# Fitting a minibinder to a CBS domain-containing protein

A site that mixes hydrophobic side chains with charges and exposed backbone poses a double problem: a binder must cover the oily surface without stranding polar groups away from water. Here that site belongs to a CBS domain-containing protein from Bacteroidota, and the binder has 67 residues in three helices.

Target sequence: MSTKEFIKKQVENFSKPLTPEQFSELSEAENSLIILEMPIKDYTLTEIARIVESNNAHVISLSTLPISGGSELLVSLKLDISDLTTILRSFERFNYNVTYFFMKEGEVTDKQKERLDELMYYLDM

Starting binder: SALEKIYKALMEVIIQESDDPKEIARAAEKVTDKIIEENKDDPVAVEYARYMFYIMIYIIAKAKELQ

Computed backbone of the complex, before any changes:
């Protein structure tokens, strides 16, 4: 399998839990998205759920994707809250790596841009 | 839908160019910038394009890491 075919397959697999239609509904339903990256050995669903619920939110859907040859896990969380400020702070306090998030109304987009720029720099862009 | 068109355009970009992660990422960036400009009056479409672009770049970077 070529590198581009592998990339396409991984993007397809990662995007399955959030189809174009479901993404459109995210904005209208006051829902949000968080994507975490962690070593698979550090994956603790009970802690993730506790962080979300202690910030007055619920996990509406959860999906996982093994990456980096299976040593790391990408965890996608669809949440029933539109403002992620406290949840993001809590994930950072518990040393989770938040690689992406979406919220309908938020002012923390600069942090996402910095993370994207780091990835592009690694790719020599 | 607009979002389905965006998804398809970005998935096609991955396979149209070289097998080099850097070149795939550059092509994805060009297409994403075009999509964002064409859809600047549709905030949901813009955010979906940004979401898909981030996922693609993340996965491209991880694929390069495995080489």

All structures and binding outcomes here are computed predictions, and none comes from an experiment. Each design adds mutations to the parent sequence, the best binder so far, and is compared with it. Mutations always refer to the binder.

## The third helix and its surroundings

Could I14E+A61I cost the binder some of its grip? Yes, the predicted grip loosens greatly. In the parent, I14 on helix 1 lies against target K4, I7, K8 and V11, while A61 on helix 3 meets target Y122 and L123. The variant cannot be placed reliably, so its contacts are unknown. A buried charge at 14 or crowding at 61 could be responsible.

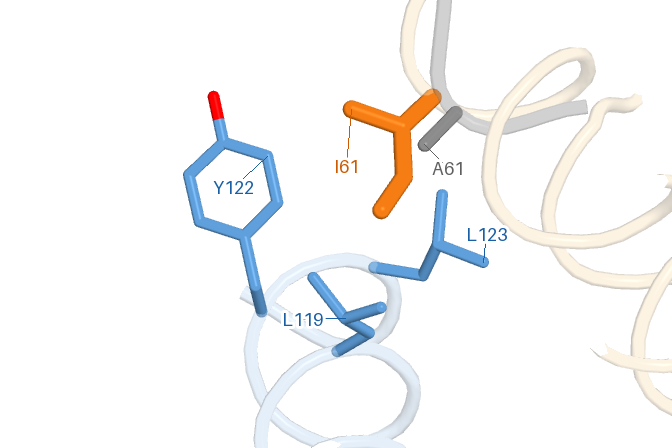
A61I near target L119, Y122 and L123, with the old side chain gray, the new one orange and target residues blue. Each close-up shows one of several predicted models, with close polar atoms joined by dashes; some don't hold up in repeat predictions, and the text doesn't count them.

Is E29K+K62D predicted to strengthen or weaken binding? It is predicted to strengthen it. On helix 2, E29 hardly reaches target M120, whereas K29 rests against M120 and M125. Binder position 62 trades salt bridges with target E37 and E72 for contact with I67 and hydrogen bonds to the backbone of S68 and G69. Aspartate suits a loop's exposed amides, although either mutation may supply the gain. Both carry forward.

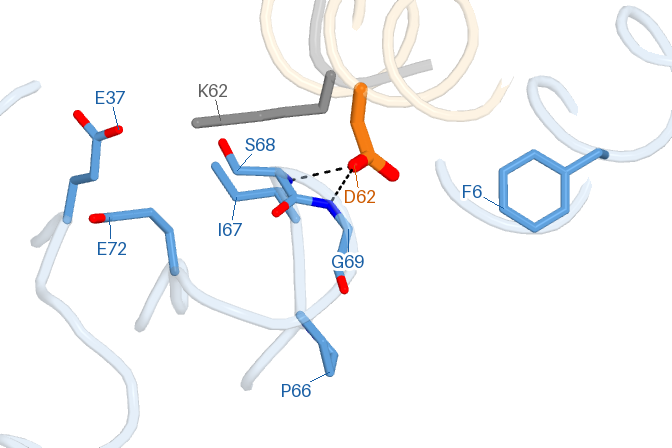
K62D beside target E37, I67, S68, G69 and E72.

Does F53A+Y54L bind more tightly than the parent sequence? Yes, modelled binding is tighter. Midway along helix 3, F53 only grazes target M120 and M125, while A53 settles against L116. Binder L54 gives up the tyrosine's hydrogen bonds to target T99 but still touches T99 and Y100. Smaller side chains may let the helix seat better. Both mutations join the parent.

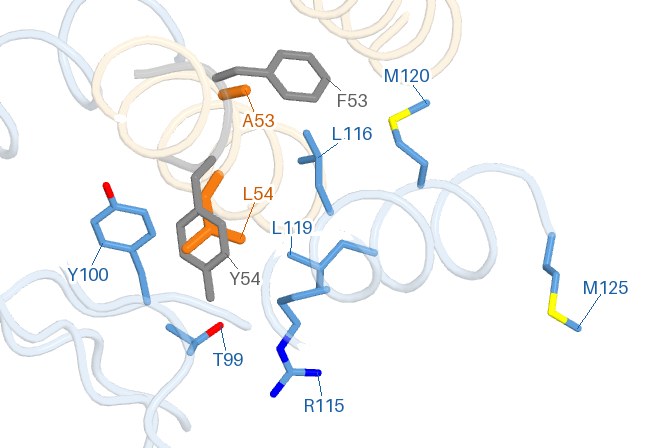
F53A and Y54L with target T99, Y100, L116, M120 and M125.

Is D19E+R50H estimated to strengthen, weaken or preserve binding? It preserves it, by this estimate. In the binder's first loop, E19 retains hydrogen bonds to the backbone of target T3 and K4 and adds a salt bridge to K4, but loses packing with S2 and T3. Position 50 on helix 3 shifts from target K113 to V108. These exchanges may balance, and the parent stays.

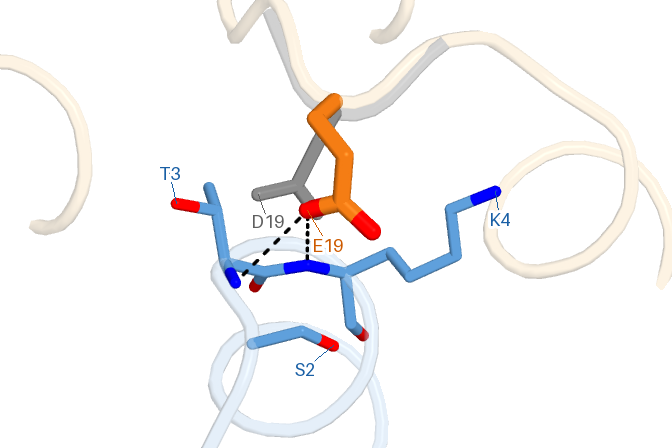
D19E beside target S2, T3 and K4.

Could D19Y+E47D+I59T loosen the binder's hold? Yes, the computed hold is far weaker, with no dependable bound arrangement. In the parent, D19 bonds to target T3 and K4, E47 on helix 3 bonds to target Y100, and I59 nestles among target I7, Q10, V11 and L65. Losing the loop's carboxylate or putting polar threonine in a largely oily patch could hurt, but the effects cannot be separated.

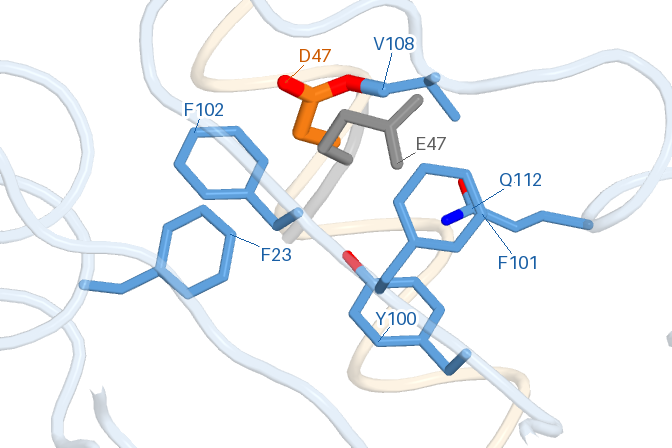
E47D near target F23, Y100, F102 and V108.

## The second helix and the target's C-terminal helix

Should I15P+E17S+K29R strengthen or weaken binding? The prediction is stronger binding. At the end of helix 1, P15 exchanges isoleucine's contact with target K8 for a backbone hydrogen bond to K4. Binder S17 keeps its own backbone bond to that lysine. Like K29 before it, R29 lies along target L116 and M120 and pairs with D117. Such similar contacts leave the source of the gain unclear. All three mutations carry forward.

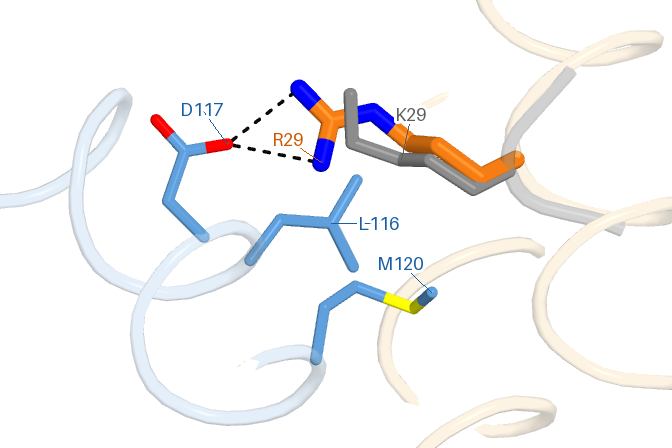
K29R with target L116, D117 and M120.

Does R29N+R50M bind more tightly than the parent? No, predicted binding is much weaker. Binder N29 hydrogen-bonds to target K113 and still touches M120, but loses L116 and the D117 salt bridge. Binder M50 contacts target Y100, Q112, K113 and L116, where arginine made only glancing contact. Asparagine may be too short for this position, though methionine could also disturb the fit.

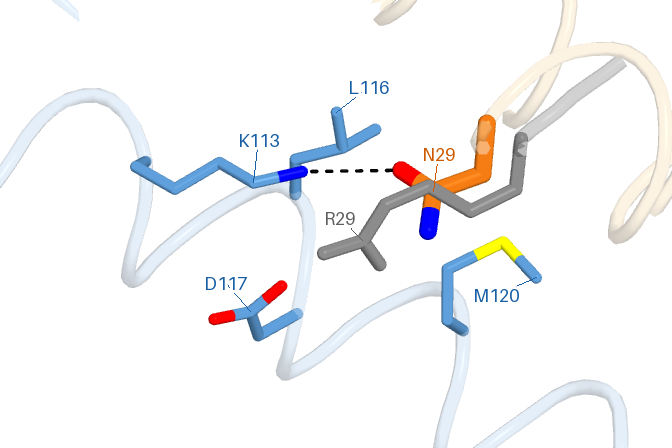
R29N among target K113, L116, D117 and M120.

What is the best estimate for P15V+R29L+V44T: stronger, weaker or unchanged binding? Weaker, by this prediction. Binder V15 keeps the backbone bond to target K4 and adds contact with K8. On helix 3, T44 leaves target F23 for S27 and a hydrogen bond to N31. Binder L29 retains only target M120, again suggesting a cost for losing L116 and D117.

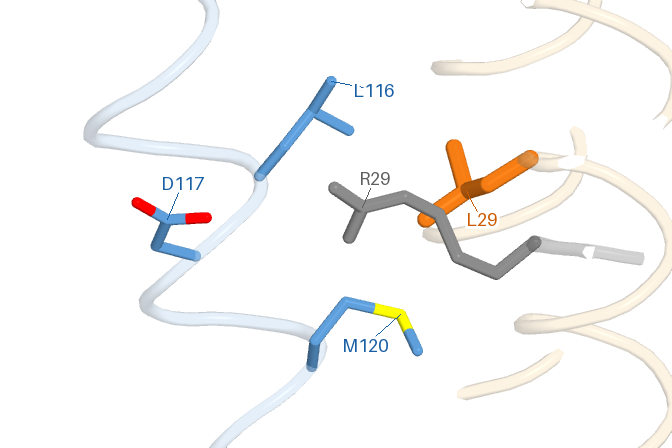
R29L beside target L116, D117 and M120.

## The patch around target P20 and F23

Could L3A+E47I cost the binder some grip? Yes, the modelled grip loosens sharply. Near the start of helix 1, L3 covers target P20, F23 and S24, but alanine reaches only P20. Binder I47 keeps the backbone bond to target Y100 and contact with F102, exchanging V108 for F23. Lost hydrophobic cover at position 3 is a plausible cause, though it is not tested alone.

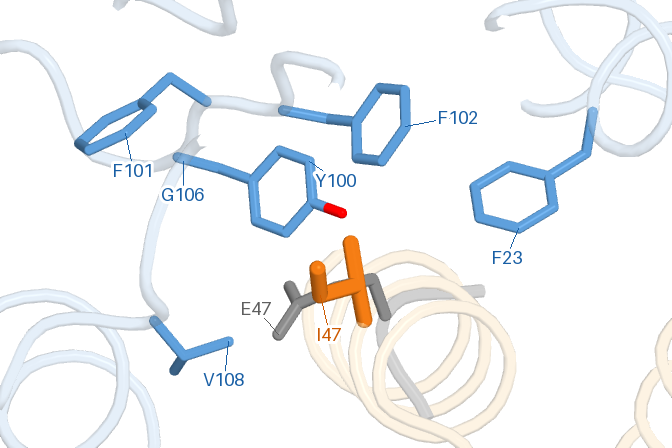
E47I near target F23, Y100, F102 and V108.

Is E4W+Y48L predicted to strengthen or weaken binding? It is predicted to weaken it greatly. On helix 1, W4 keeps contact with target P20 and adds a hydrogen bond to E21. On helix 3, Y48 spans target P20 and F23, whereas leucine touches only F23. Aromatic rings sit well against proline, so the missing ring may outweigh anything tryptophan adds.

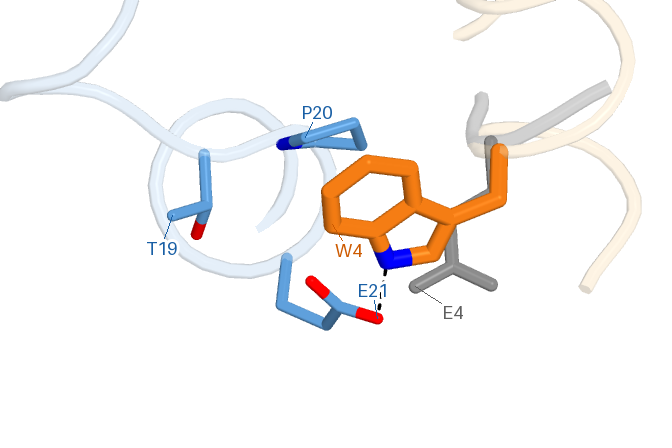
E4W beside target T19, P20 and E21.

Does S18Q+Y48V hold the target more tightly than the parent does? No, computed binding is far weaker. Binder loop position 18 only brushes target K4 with either side chain. Binder V48, like leucine before it, keeps target F23 and loses P20. This repeated pattern strengthens the inference that position 48 needs the tyrosine's reach.

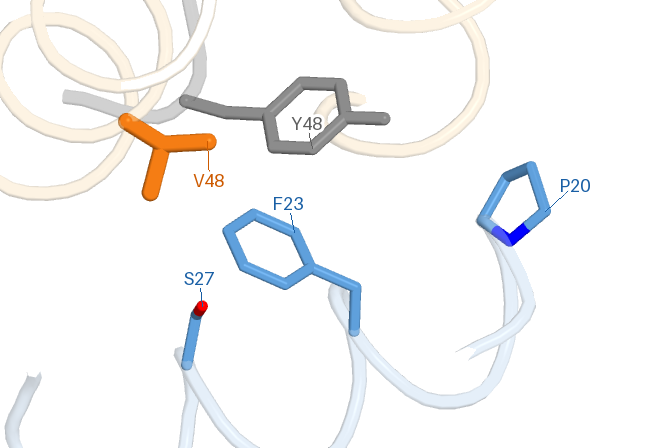
Y48V with target P20, F23 and S27.

## The target's strands and flanking surfaces

Would Y51F+Y58L be expected to strengthen, weaken or preserve binding? It weakens it substantially, by this estimate. On helix 3, F51 retains the tyrosine's contacts with target F23, L33, I35 and Y100 and adds L18. Binder L58 still touches target L74 and L119 but loses hydrogen bonds to E37, T99 and R115. Position 58 seems the likelier cause, since leucine cannot satisfy those polar partners.

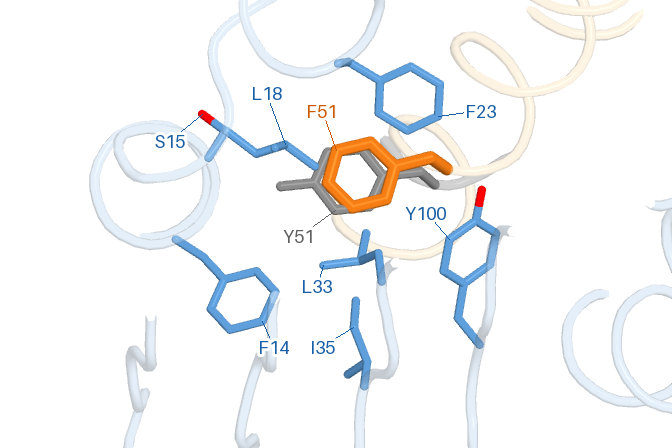
Y51F among target L18, F23, L33, I35 and Y100.

Could L54Y+D62K loosen the binder's grip? Yes, the predicted loss is large. Both mutations restore starting residues. Binder Y54 regains its hydrogen bond to the backbone of target T99, and binder K62 recovers salt bridges with target E37 and E72 while abandoning the S68 and G69 backbone. Attractive-looking bonds are thus no guarantee of improvement, and the smaller residues may simply fit better.

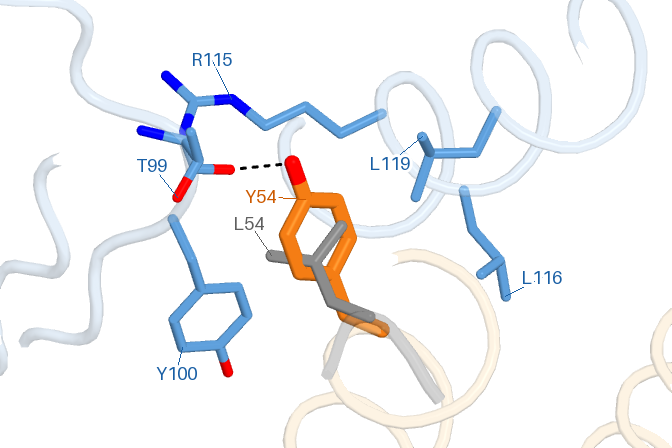
L54Y beside target T99, Y100, R115 and L119.

Is L3D+R29V expected to strengthen or weaken binding? It is expected to weaken it markedly. Binder D3 gains a hydrogen bond to the backbone of target S24 but loses F23. Binder V29 keeps target M120 without reaching L116 or D117. A charge beside an oily patch and a missing salt bridge could each contribute.

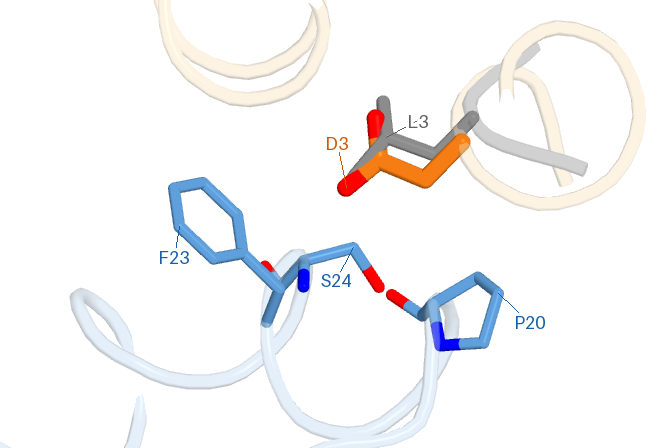
L3D near target P20, F23 and S24.

Does P15V+L54F+D62A bind more tightly than the parent sequence? No, modelled binding is much weaker. Binder V15 again adds target K8, and binder F54 adds target I35 to the leucine's contacts. Binder A62 still touches target I67 but loses the hydrogen bonds to S68 and G69. That loss, or excess bulk at 54, may explain why added contact brings no gain.

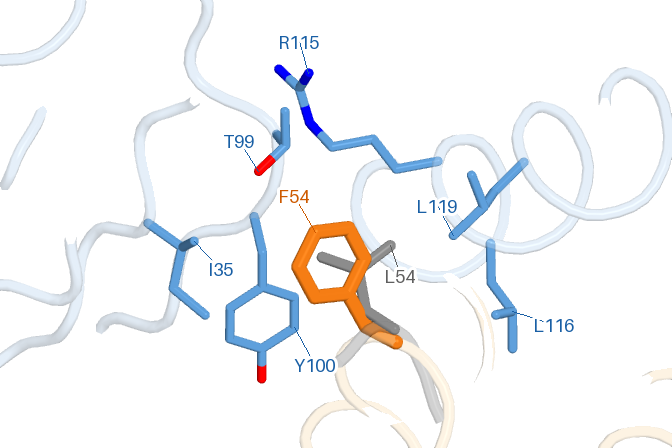
L54F with target I35, T99, Y100 and L119.

Is L3Y+E47V+L54T likely to strengthen, weaken or preserve binding? The computed answer is far weaker binding. Binder Y3 misses target F23 despite its size. Binder V47 picks up that residue and keeps the backbone bond to target Y100. Binder T54 merely skims target Y100 and L116, where leucine rested against T99, Y100 and L119. Poorer packing at 3 and 54 is a reasonable explanation.

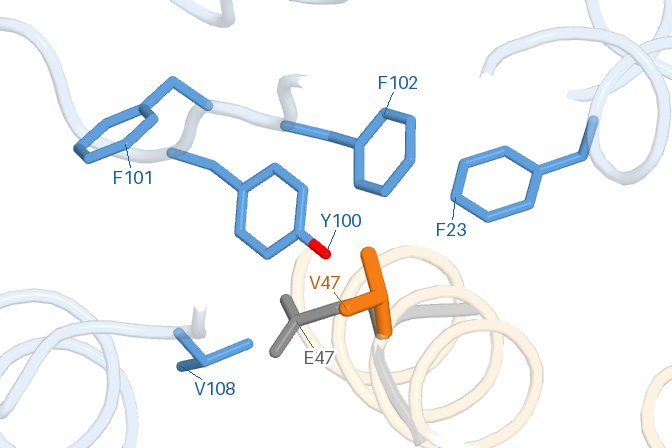
E47V near target F23, Y100, F102 and V108.

## The rim around target M120 and D124

Could R26K+R29K cost the binder some of its hold? No, the predicted hold stays about the same. On helix 2, K26 loses the arginine's salt bridge to target D124 and scarcely reaches M120. Binder K29 preserves the contacts with target L116, M120 and D117. The bridge from 26 appears dispensable, and either long, positive residue seems to serve at 29. The parent is retained.

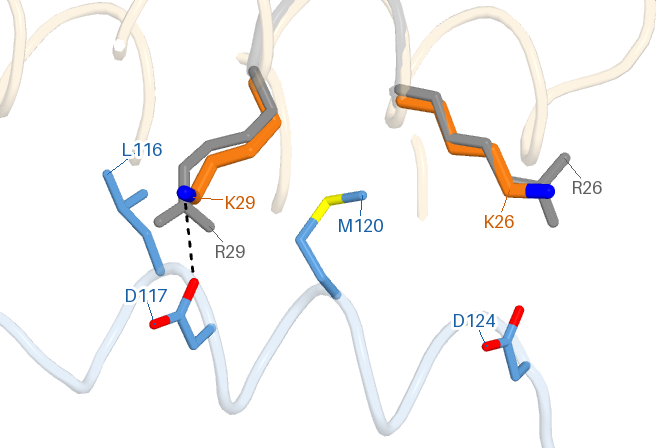
R26K and R29K with target L116, D117, M120 and D124.

Is A25S+L66M predicted to strengthen or weaken binding? It is predicted to weaken it. On helix 2, A25 tucks against target M120 and L123, while serine loses both and just grazes D124. Near the end of helix 3, M66 meets target F6 as leucine does. The likelier cost is a hydroxyl facing a hydrophobic surface.

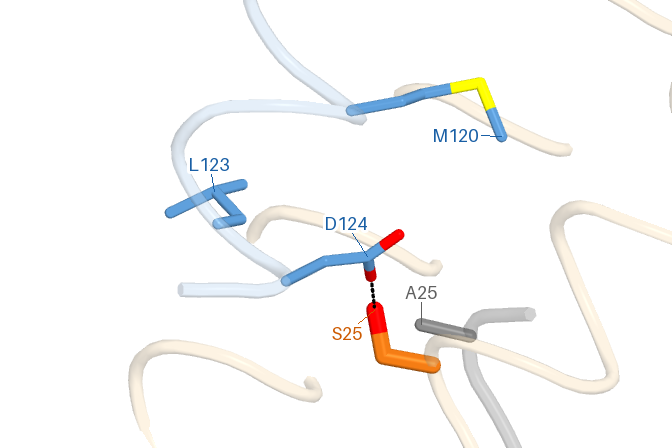
A25S beside target M120, L123 and D124.

Does R26Y+E47P bind more tightly than the parent? No, modelled binding is essentially unchanged, and neither mutation is kept. Binder Y26 replaces the salt bridge to target D124 with a hydrogen bond and leans on M120. Binder P47 touches target F23 and F102 and preserves the backbone bond to Y100. Glutamate therefore seems unnecessary at 47, hinting that earlier losses involving this position owe more to the accompanying mutations.

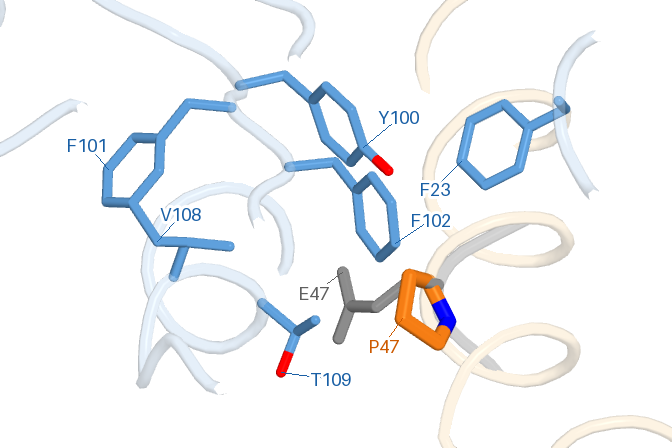
E47P near target F23, Y100, F102 and V108.

## The whole interface

The best design carries I15P+E17S+E29R+F53A+Y54L+K62D relative to the start, and is predicted to bind far better, with a confidently modelled interface.

Final binder: SALEKIYKALMEVIPQSSDDPKEIARAARKVTDKIIEENKDDPVAVEYARYMALIMIYIIADAKELQ

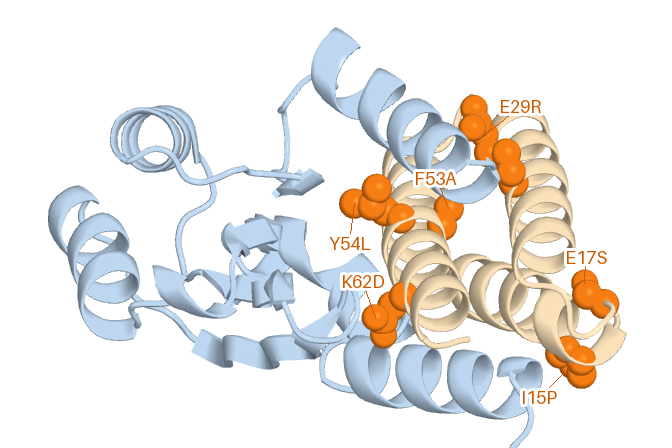
The final complex, with the target pale blue, the binder pale orange and side chains that differ from the start as orange spheres.

Because mutations always arrive in groups, preferences at single positions are inferences. Along binder helix 3, the predictions favor tyrosine at 48 to span target P20 and F23, and tyrosine at 58 to combine packing with hydrogen bonds to target E37, T99 and R115. Between them, binder Y51 covers hydrophobic strand residues, and the favored pairing is alanine at 53 with leucine at 54. Aspartate at 62 suits the backbone of target S68 and G69.

On the other binder helices, they favor leucine at 3 against target F23, alanine at 25 against target M120 and L123, and arginine or lysine at 29 to cross target L116 and reach D117. Binder I14 and I59 supply hydrophobic contact with the target's first helix, while binder positions 15, 17 and 19 hydrogen-bond to its start. Positions 26 and 47 appear more tolerant.

The predictions disfavor designs that put polar residues at binder positions 3, 14, 25, 54 or 59, shorter neutral residues at 29, aromatic rings at 54, lysine or alanine at 62, or aliphatic side chains in place of the tyrosines at 48 and 58.